# Nanobody mutations against ferrihemoglobin reductase

Target, ferrihemoglobin reductase from Hexamita inflata (possibly a single domain): MDRRMAVRKQMLEEFFKSLEGRNLLTKQQASEIRIKPEEVCKHNNYKDAWFSFRGYVYDVTPYNDFHPGGLGCFAEFFGYDVTNAVMVHRHVNIESYIGKLVIGILDGEPLLPNSKKLQIEKGHL

Starting nanobody: QLQLVESGGGLVQAGGSMRLSCAASRNIDIYNVGWHRQAPGKQRELVAKISNGSELYADSVKGRFTISRDNTKNTVYLQMNSLKVEDTAVYYCAADSKSTFRDYWGQGTQVTVSS

A model of the two together, with the target as the first chain:
Amino acid sequence: MDRRMAVRKQMLEEFFKSLEGRNLLTKQQASEIRIKPEEVCKHNNYKDAWFSFRGYVYDVTPYNDFHPGGLGCFAEFFGYDVTNAVMVHRHVNIESYIGKLVIGILDGEPLLPNSKKLQIEKGHL
Amino acid sequence: QLQLVESGGGLVQAGGSMRLSCAASRNIDIYNVGWHRQAPGKQRELVAKISNGSELYADSVKGRFTISRDNTKNTVYLQMNSLKVEDTAVYYCAADSKSTFRDYWGQGTQVTVSS
Repeated sequence: MDRRMAVRKQMLEEFFKSLEGRNLLTKQQASEIRIKPEEVCKHNNYKDAWFSFRGYVYDVTPYNDFHPGGLGCFAEFFGYDVTNAVMVHRHVNIESYIGKLVIGILDGEPLLPNSKKLQIEKGHL
Repeated sequence: QLQLVESGGGLVQAGGSMRLSCAASRNIDIYNVGWHRQAPGKQRELVAKISNGSELYADSVKGRFTISRDNTKNTVYLQMNSLKVEDTAVYYCAADSKSTFRDYWGQGTQVTVSS
């Protein structure tokens, strides 16, 4: 295991330890909580950030507090669905970072940020 | 430290209504607040939560229960309508700080729904 992988593993262990005092849901418990995409959109900045990913909704604010900027290229998706963006970035296993932060299931069609909608309208995608 | 005290529980007939209150010892603006319940022999489950302004509900209570807060009284409410026998449980008020690492819990209030 190279040194960079060992440092990332230790950082994730420290993050998960920081969550031990929080009242986290399992995915089974979260499946009882239906959240509309329009509600997810209200949480669209670093200090109040939700994603949807593969049908689950995550509050990633604690990760942003722990490791500012660590979600990098996914920051434009705060408030929106990140599923396709993650799949395009092949190696990113976002659940290994935020998987414990699940808060519900998406009740409706996933939404994309305006920048992606504009790209589709202009034919770039 | 944040202290939470539940009140308003008791006995109610099926189909009836009841409102629970959770009084906080200090300003609750910096907390996400909610209600959990535990029926005999079952695991504690989330009922309703206000998370950064969004109201979240378990499917089993959606449309029947309403969570709200009164910041001037530092109080969180759970309005429970169309009560069923399966709503019988101890109801707990809970808060998690947006900026701290620990949850706070009340001692619970019993709700009993009779048929």

The structures and binding effects described here were computed, not measured. Numbering runs sequentially along each chain and follows no antibody scheme.

## The site

In the starting model, the binder's CDR2 loop met a partly acidic, partly hydrophobic surface. Asn52 hydrogen-bonded to target Asp48, Ser54 did so to target Glu39 and His43, and Leu56 rested against target Ile35 and Trp50. In CDR3, Asp103 engaged the target loop from Gly21 to Asn23.

The binder's framework also took part. His36 and Trp105 met target Asn23, Leu46 lay against target Leu25 and Ile33, and Asp59 formed a backbone hydrogen bond with target Glu32 and a salt bridge with target Arg34.

Each candidate was made by mutating the running best, initially the starting nanobody.

## Candidate 1: aspartate for Asn52, leucine for Glu55, isoleucine for Phe101

With aspartate in place of Asn52, leucine in place of Glu55 and isoleucine in place of Phe101, predicted binding was greatly weakened relative to the running best. Asn52 had bonded to target Asp48, while the other two had only grazed the target. No reliable complex emerged. An aspartate could repel Asp48, but the mutations' effects could not be separated.

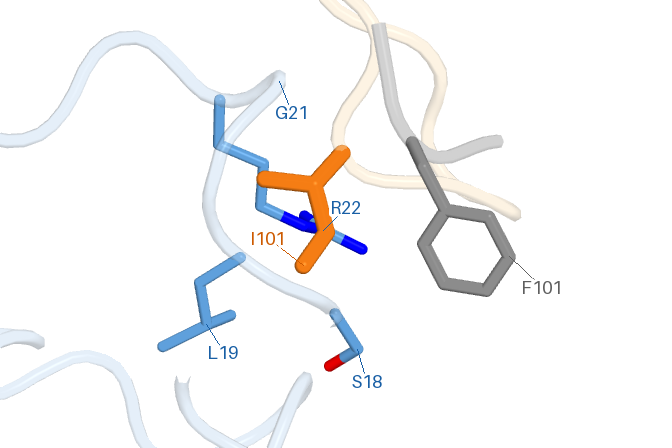
Isoleucine (orange) in place of Phe101 (gray), overlaid on the earlier pose, with target Ser18, Leu19, Gly21 and Arg22 in blue. Throughout, dashed lines are the polar contacts of just the one model drawn; the text goes by what most predictions agree on, which may be fewer bonds.

## Candidate 2: alanine in place of Ser54

Alanine in place of Ser54 was expected to weaken binding severely. Serine had hydrogen-bonded to target Glu39 and His43 while resting against Trp50, and the variant could not be placed with confidence. Alanine lacks only the hydroxyl, which suggested that those bonds mattered.

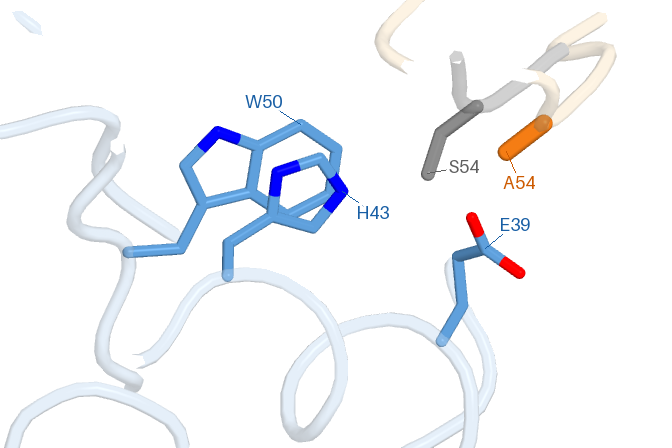
Alanine in place of Ser54, with target Glu39, His43 and Trp50.

## Candidate 3: tyrosine in place of Thr100

By the model's reckoning, tyrosine in place of Thr100 made a far weaker binder than the running best. Threonine had merely brushed target Arg22, and the variant's position was uncertain. The contacts did not explain the loss, though a bulky ring might have disturbed CDR3.

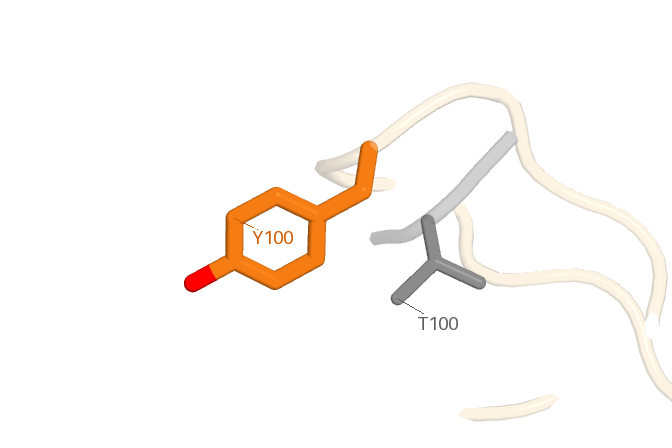
Tyrosine in place of Thr100, with no target residue near enough to draw.

## Candidate 4: glycine in place of Lys98

Introduced into CDR3, glycine in place of Lys98 was a large setback for predicted binding. Lysine had made only marginal contact with target Arg22 and Asp65, yet no dependable pose remained. Glycine may have loosened the loop, or the positive charge may have been useful near Asp65.

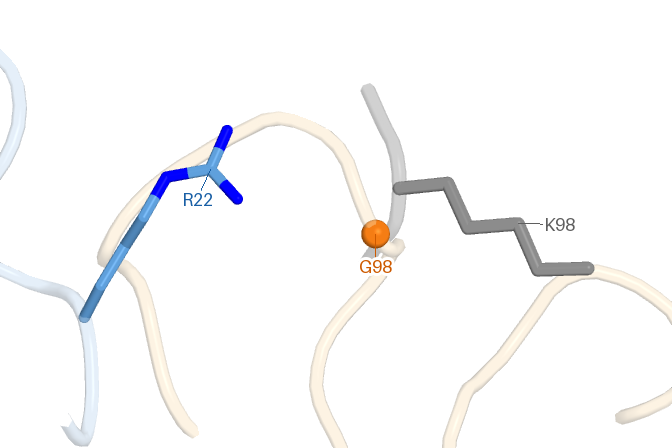
Glycine in place of Lys98, overlaid on the earlier pose, with target Arg22.

## Candidate 5: methionine in place of Ser54

With methionine in place of Ser54, the modelled hold on the target was much looser than the running best's. The complex was too uncertain to read. Methionine is long and nonpolar, probably a poor substitute for a hydroxyl bonded to target Glu39 and His43.

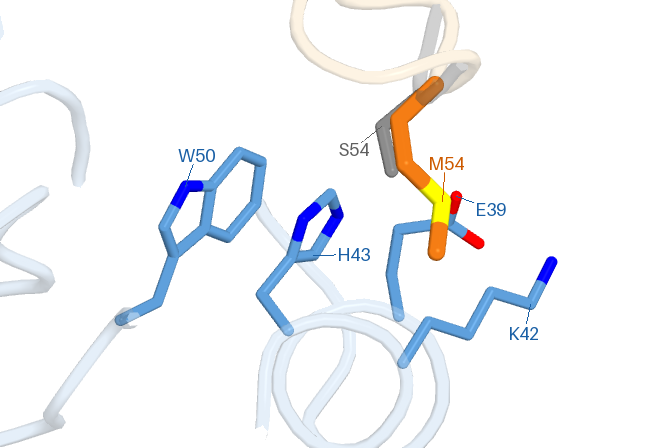
Methionine in place of Ser54, overlaid on the earlier pose, with target Glu39, Lys42, His43 and Trp50.

## Candidate 6: glutamate for Asp29, aspartate for Ile30, tyrosine for Phe101

Carrying glutamate in place of Asp29, aspartate in place of Ile30 and tyrosine in place of Phe101, the binder formed a stronger predicted interaction than the running best. All three mutations were carried forward.

Phenylalanine had skimmed target Gly21 and Arg22. Tyrosine lay against target Arg22 and Pro62, made a backbone hydrogen bond with Arg22 and hydrogen-bonded to Asp65, a natural partner for its hydroxyl. Positions 29 and 30, in CDR1, had no lasting target contact before or after, but could have acted indirectly, so the credit belonged to the set.

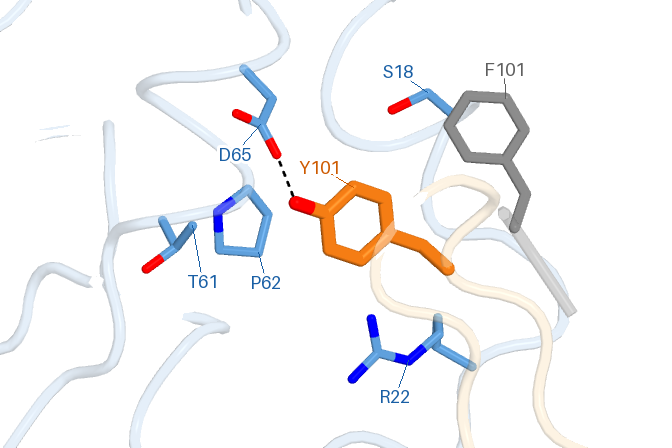
Tyrosine in place of Phe101, with target Ser18, Arg22, Thr61, Pro62 and Asp65.

## Candidate 7: isoleucine in place of Tyr101

For isoleucine in place of Tyr101, computed binding was about unchanged relative to the running best. Tyrosine's contacts with target Arg22, Pro62 and Asp65 gave way to contact with Ser18. Its ring and hydroxyl therefore seemed dispensable, a further reason not to credit it alone for the preceding gain. Tyrosine was retained.

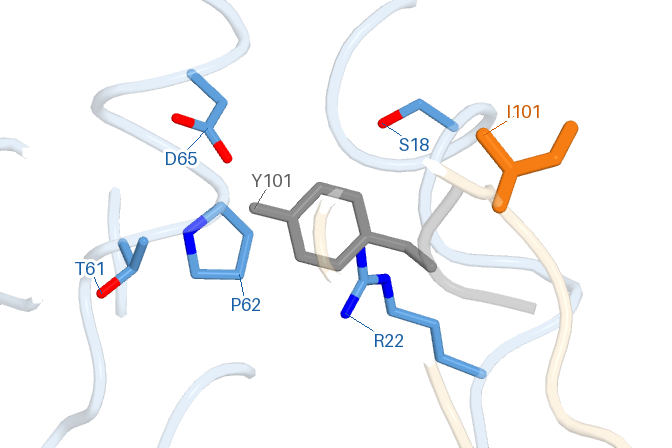
Isoleucine in place of Tyr101, with target Ser18, Arg22, Thr61, Pro62 and Asp65.

## Candidate 8: isoleucine for Leu56, glycine for Lys98, phenylalanine for Tyr101

Isoleucine in place of Leu56, glycine in place of Lys98 and phenylalanine in place of Tyr101 were together expected to weaken binding sharply. Leu56 had met target Ile35 and Trp50, Lys98 had grazed target Asp65, and Tyr101 had bonded to it. The new contacts could not be established. Glycine had already fared badly alone and may have been enough to cause the loss.

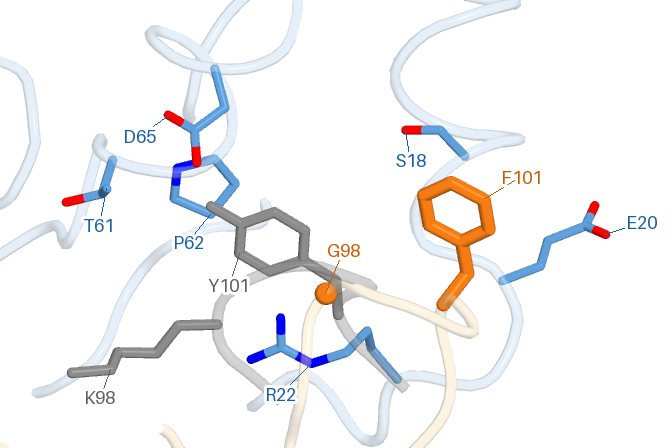
Phenylalanine in place of Tyr101 and glycine in place of Lys98, overlaid on the earlier pose, with target residues including Arg22, Pro62 and Asp65.

## Candidate 9: tyrosine in place of Asn52

As the model saw it, tyrosine in place of Asn52 gave a much weaker binder than the running best. The compact amide had bonded to target Asp48, and the variant found no convincing pose. Tyrosine can also donate a hydrogen bond, but its ring probably did not fit the same space.

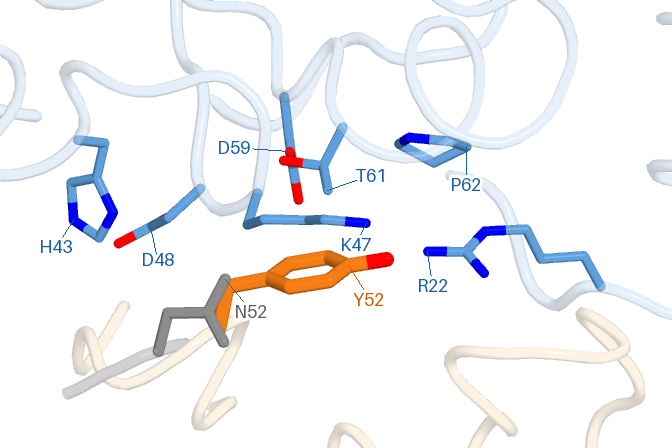
Tyrosine in place of Asn52, with target residues including His43, Lys47 and Asp48.

## Candidate 10: isoleucine in place of Ser51

Introduced into CDR2, isoleucine in place of Ser51 was roughly neutral for predicted binding and was not kept. Serine had scarcely reached target His43, Trp50 and Asp59. Isoleucine settled against target Trp50 and Ile103, and binder Leu56 gained contact with target Ile33. Added hydrophobic contact did not guarantee a gain.

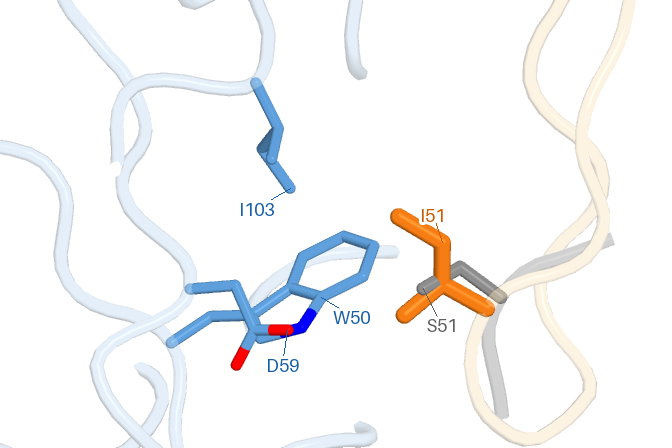
Isoleucine in place of Ser51, with target Trp50, Asp59 and Ile103.

## Candidate 11: alanine for Ser51, isoleucine for Ser54, phenylalanine for Tyr101

With alanine in place of Ser51, isoleucine in place of Ser54 and phenylalanine in place of Tyr101, the modelled hold was far looser than the running best's. No trustworthy pose resulted. The hydroxyls that had bonded to target Glu39, His43 and Asp65 were gone. Earlier candidates made position 54 the likeliest cause, although this one did not isolate it.

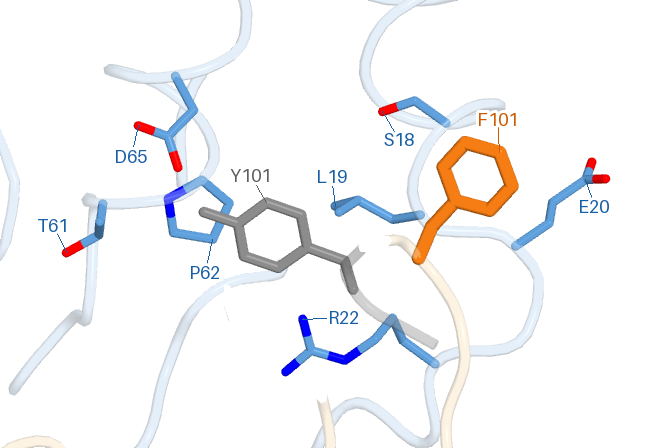
Phenylalanine in place of Tyr101, overlaid on the earlier pose, with target residues including Arg22, Pro62 and Asp65.

## Candidate 12: tryptophan in place of Asp96

Carrying tryptophan in place of Asp96, the binder formed a far weaker predicted interaction than the running best. This CDR3 aspartate had made a salt bridge with target Arg22, and the variant could not be reliably positioned. Lost charge pairing, added bulk or both could have been responsible.

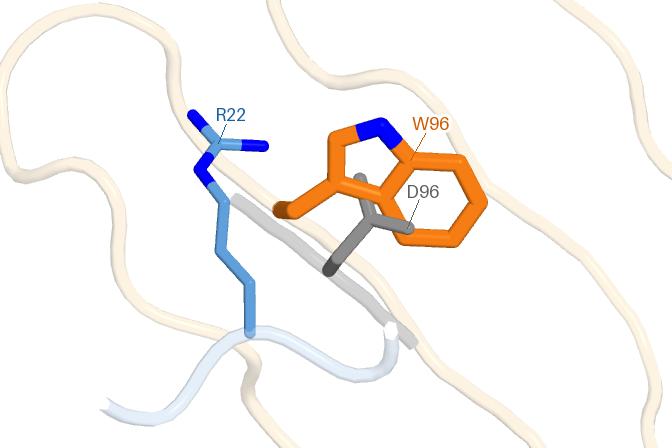
Tryptophan in place of Asp96, with target Arg22.

## Candidate 13: arginine in place of Ser54

For arginine in place of Ser54, the prediction was greatly weakened binding relative to the running best. Arginine might in principle pair with target Glu39, but no credible complex appeared. It was probably too long to reproduce serine's close bonds to Glu39 and His43.

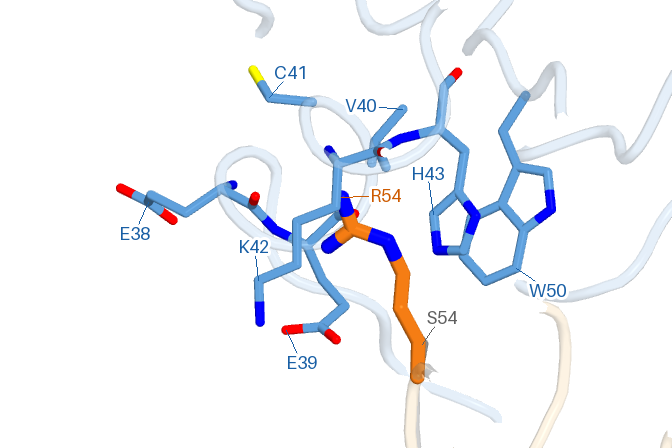
Arginine in place of Ser54, overlaid on the earlier pose, with target Glu38 through His43 and Trp50.

## Candidate 14: tyrosine in place of Ser54

Tyrosine in place of Ser54 was expected to weaken binding greatly. Its contacts remained unresolved. Tyrosine keeps a hydroxyl but holds it much farther from the backbone, presumably beyond the spot where serine had bonded to target Glu39 and His43.

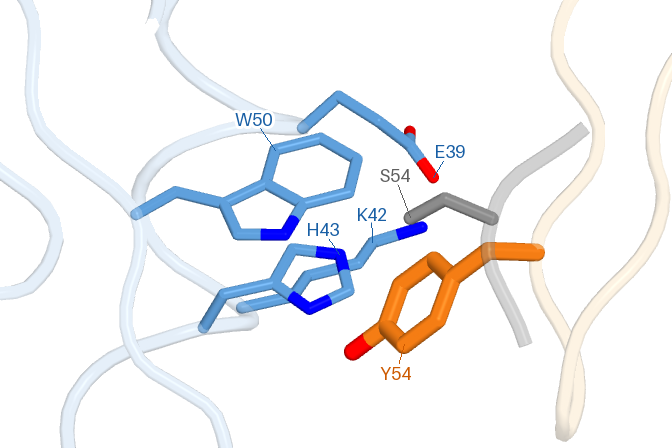
Tyrosine in place of Ser54, overlaid on the earlier pose, with target Glu39, Lys42, His43 and Trp50.

## Candidate 15: alanine in place of Ser54, revisited

By the model's reckoning, alanine in place of Ser54 again made a far weaker binder than the running best, with no settled pose. The mutations from candidate 6 apparently could not compensate for losing the bonds to target Glu39 and His43.

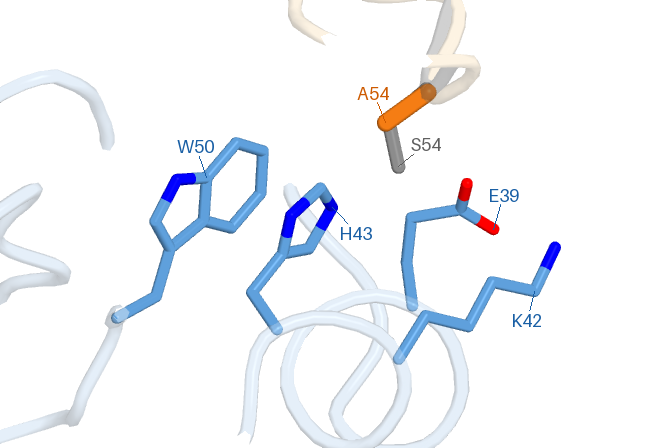
Alanine in place of Ser54, overlaid on the earlier pose, with target Glu39, Lys42, His43 and Trp50.

## Candidate 16: arginine in place of Tyr57

Introduced into CDR2, arginine in place of Tyr57 was about neutral for computed binding and was not adopted. Both residues only skirted target Glu32, Ile33 and Arg34, which suggested that this side chain contributed little to the interface.

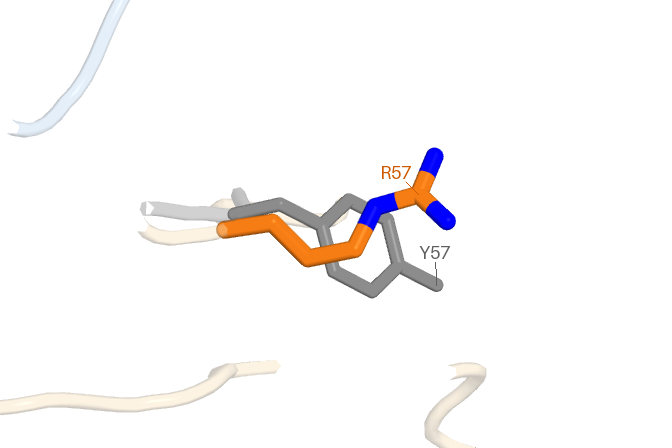
Arginine in place of Tyr57, with no target residue near enough to draw.

## Candidate 17: leucine in place of Ser51

With leucine in place of Ser51, the modelled hold was firmer than the running best's, and the mutation was carried forward. Where serine had made only glancing contact, leucine nestled against the hydrophobic target residues Trp50 and Ile103, while binder Leu56 lost its contact with Trp50. Isoleucine had reached the same pair without a gain, so shape may have mattered: leucine branches farther from the backbone and perhaps fitted more easily.

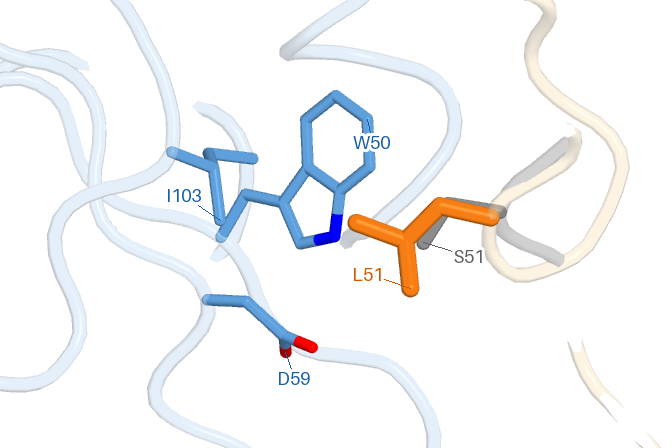
Leucine in place of Ser51, with target Trp50, Asp59 and Ile103.

## Candidate 18: asparagine in place of Ser54

Carrying asparagine in place of Ser54, the binder formed a much weaker predicted interaction than the running best. Its placement was unreliable. Even a modest polar amide seemed unable to match serine's fit among target Glu39, His43 and Trp50.

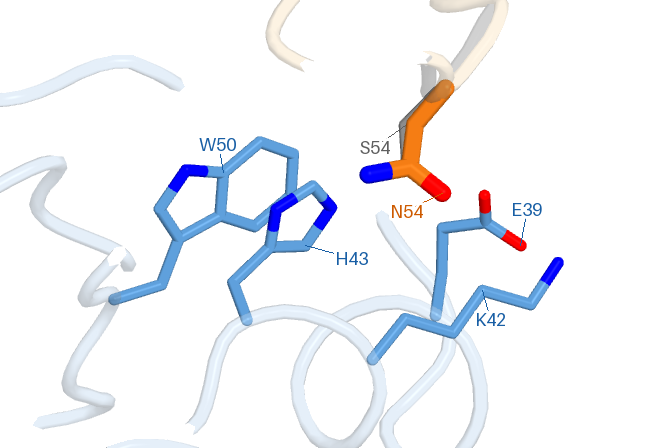
Asparagine in place of Ser54, overlaid on the earlier pose, with target Glu39, Lys42, His43 and Trp50.

## Candidate 19: isoleucine in place of Ala58

For isoleucine in place of Ala58, predicted binding improved relative to the running best, and the mutation was kept. This CDR2 alanine had hardly reached target Glu32 and Ile33. Isoleucine leaned on Glu32, plausibly against the nonpolar part of its side chain.

Binder Asp59 also gained close contact with target Glu32 while shedding a like-charge encounter with it. However, binder Glu45 acquired such an encounter, and binder Leu46 lost contact with target Ile33. The gain probably reflected the balance of these shifts.

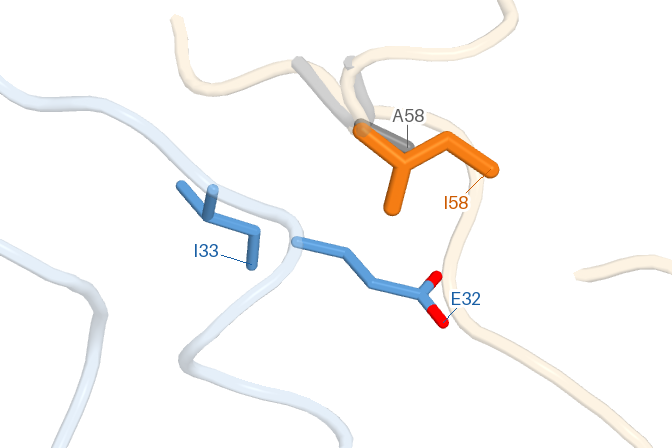
Isoleucine in place of Ala58, with target Glu32 and Ile33.

## The resulting design

The best design overall was candidate 19: QLQLVESGGGLVQAGGSMRLSCAASRNIEDYNVGWHRQAPGKQRELVAKILNGSELYIDSVKGRFTISRDNTKNTVYLQMNSLKVEDTAVYYCAADSKSTYRDYWGQGTQVTVSS

It carried Glu29, Asp30, Leu51, Ile58 and Tyr101. Its predicted binding was far better than the starting nanobody's, and its interface was modelled with confidence.

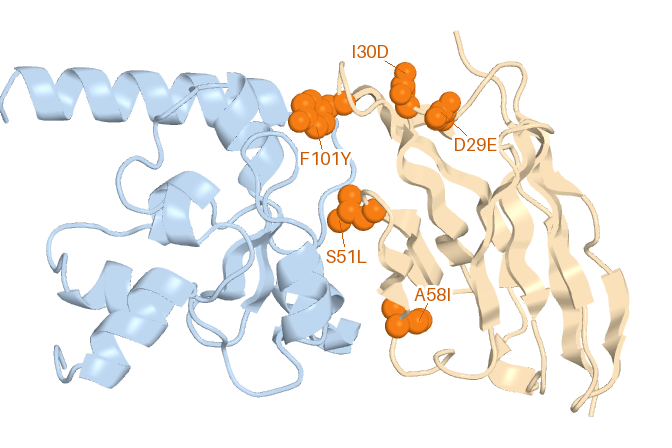
The whole final complex, with the target pale blue, the binder pale orange and side chains that differ from the start as orange spheres.

## What this target wants from a binder

The predictions favored small polar residues at the center of CDR2: Ser54 for target Glu39 and His43, and Asn52 for target Asp48. Around them they favored aliphatic side chains, with Leu51 against target Trp50 and Ile103, Leu56 against target Ile35 and Ile58 against target Glu32.

In CDR3, Tyr101 met target Arg22, Pro62 and Asp65, although isoleucine served about equally well. Binder Asp103 and Trp105 held target Asn23, Leu46 met target Leu25, and binder Asp59 and Lys62 engaged target Arg34, but none of these was tested by mutation.

The predictions disfavored every replacement tried for Ser54, whether smaller, larger, polar or charged. They also argued against bulky aromatics at binder positions 52, 96 and 100, and against glycine at 98, even though the original residues at 98 and 100 had made little contact with the target.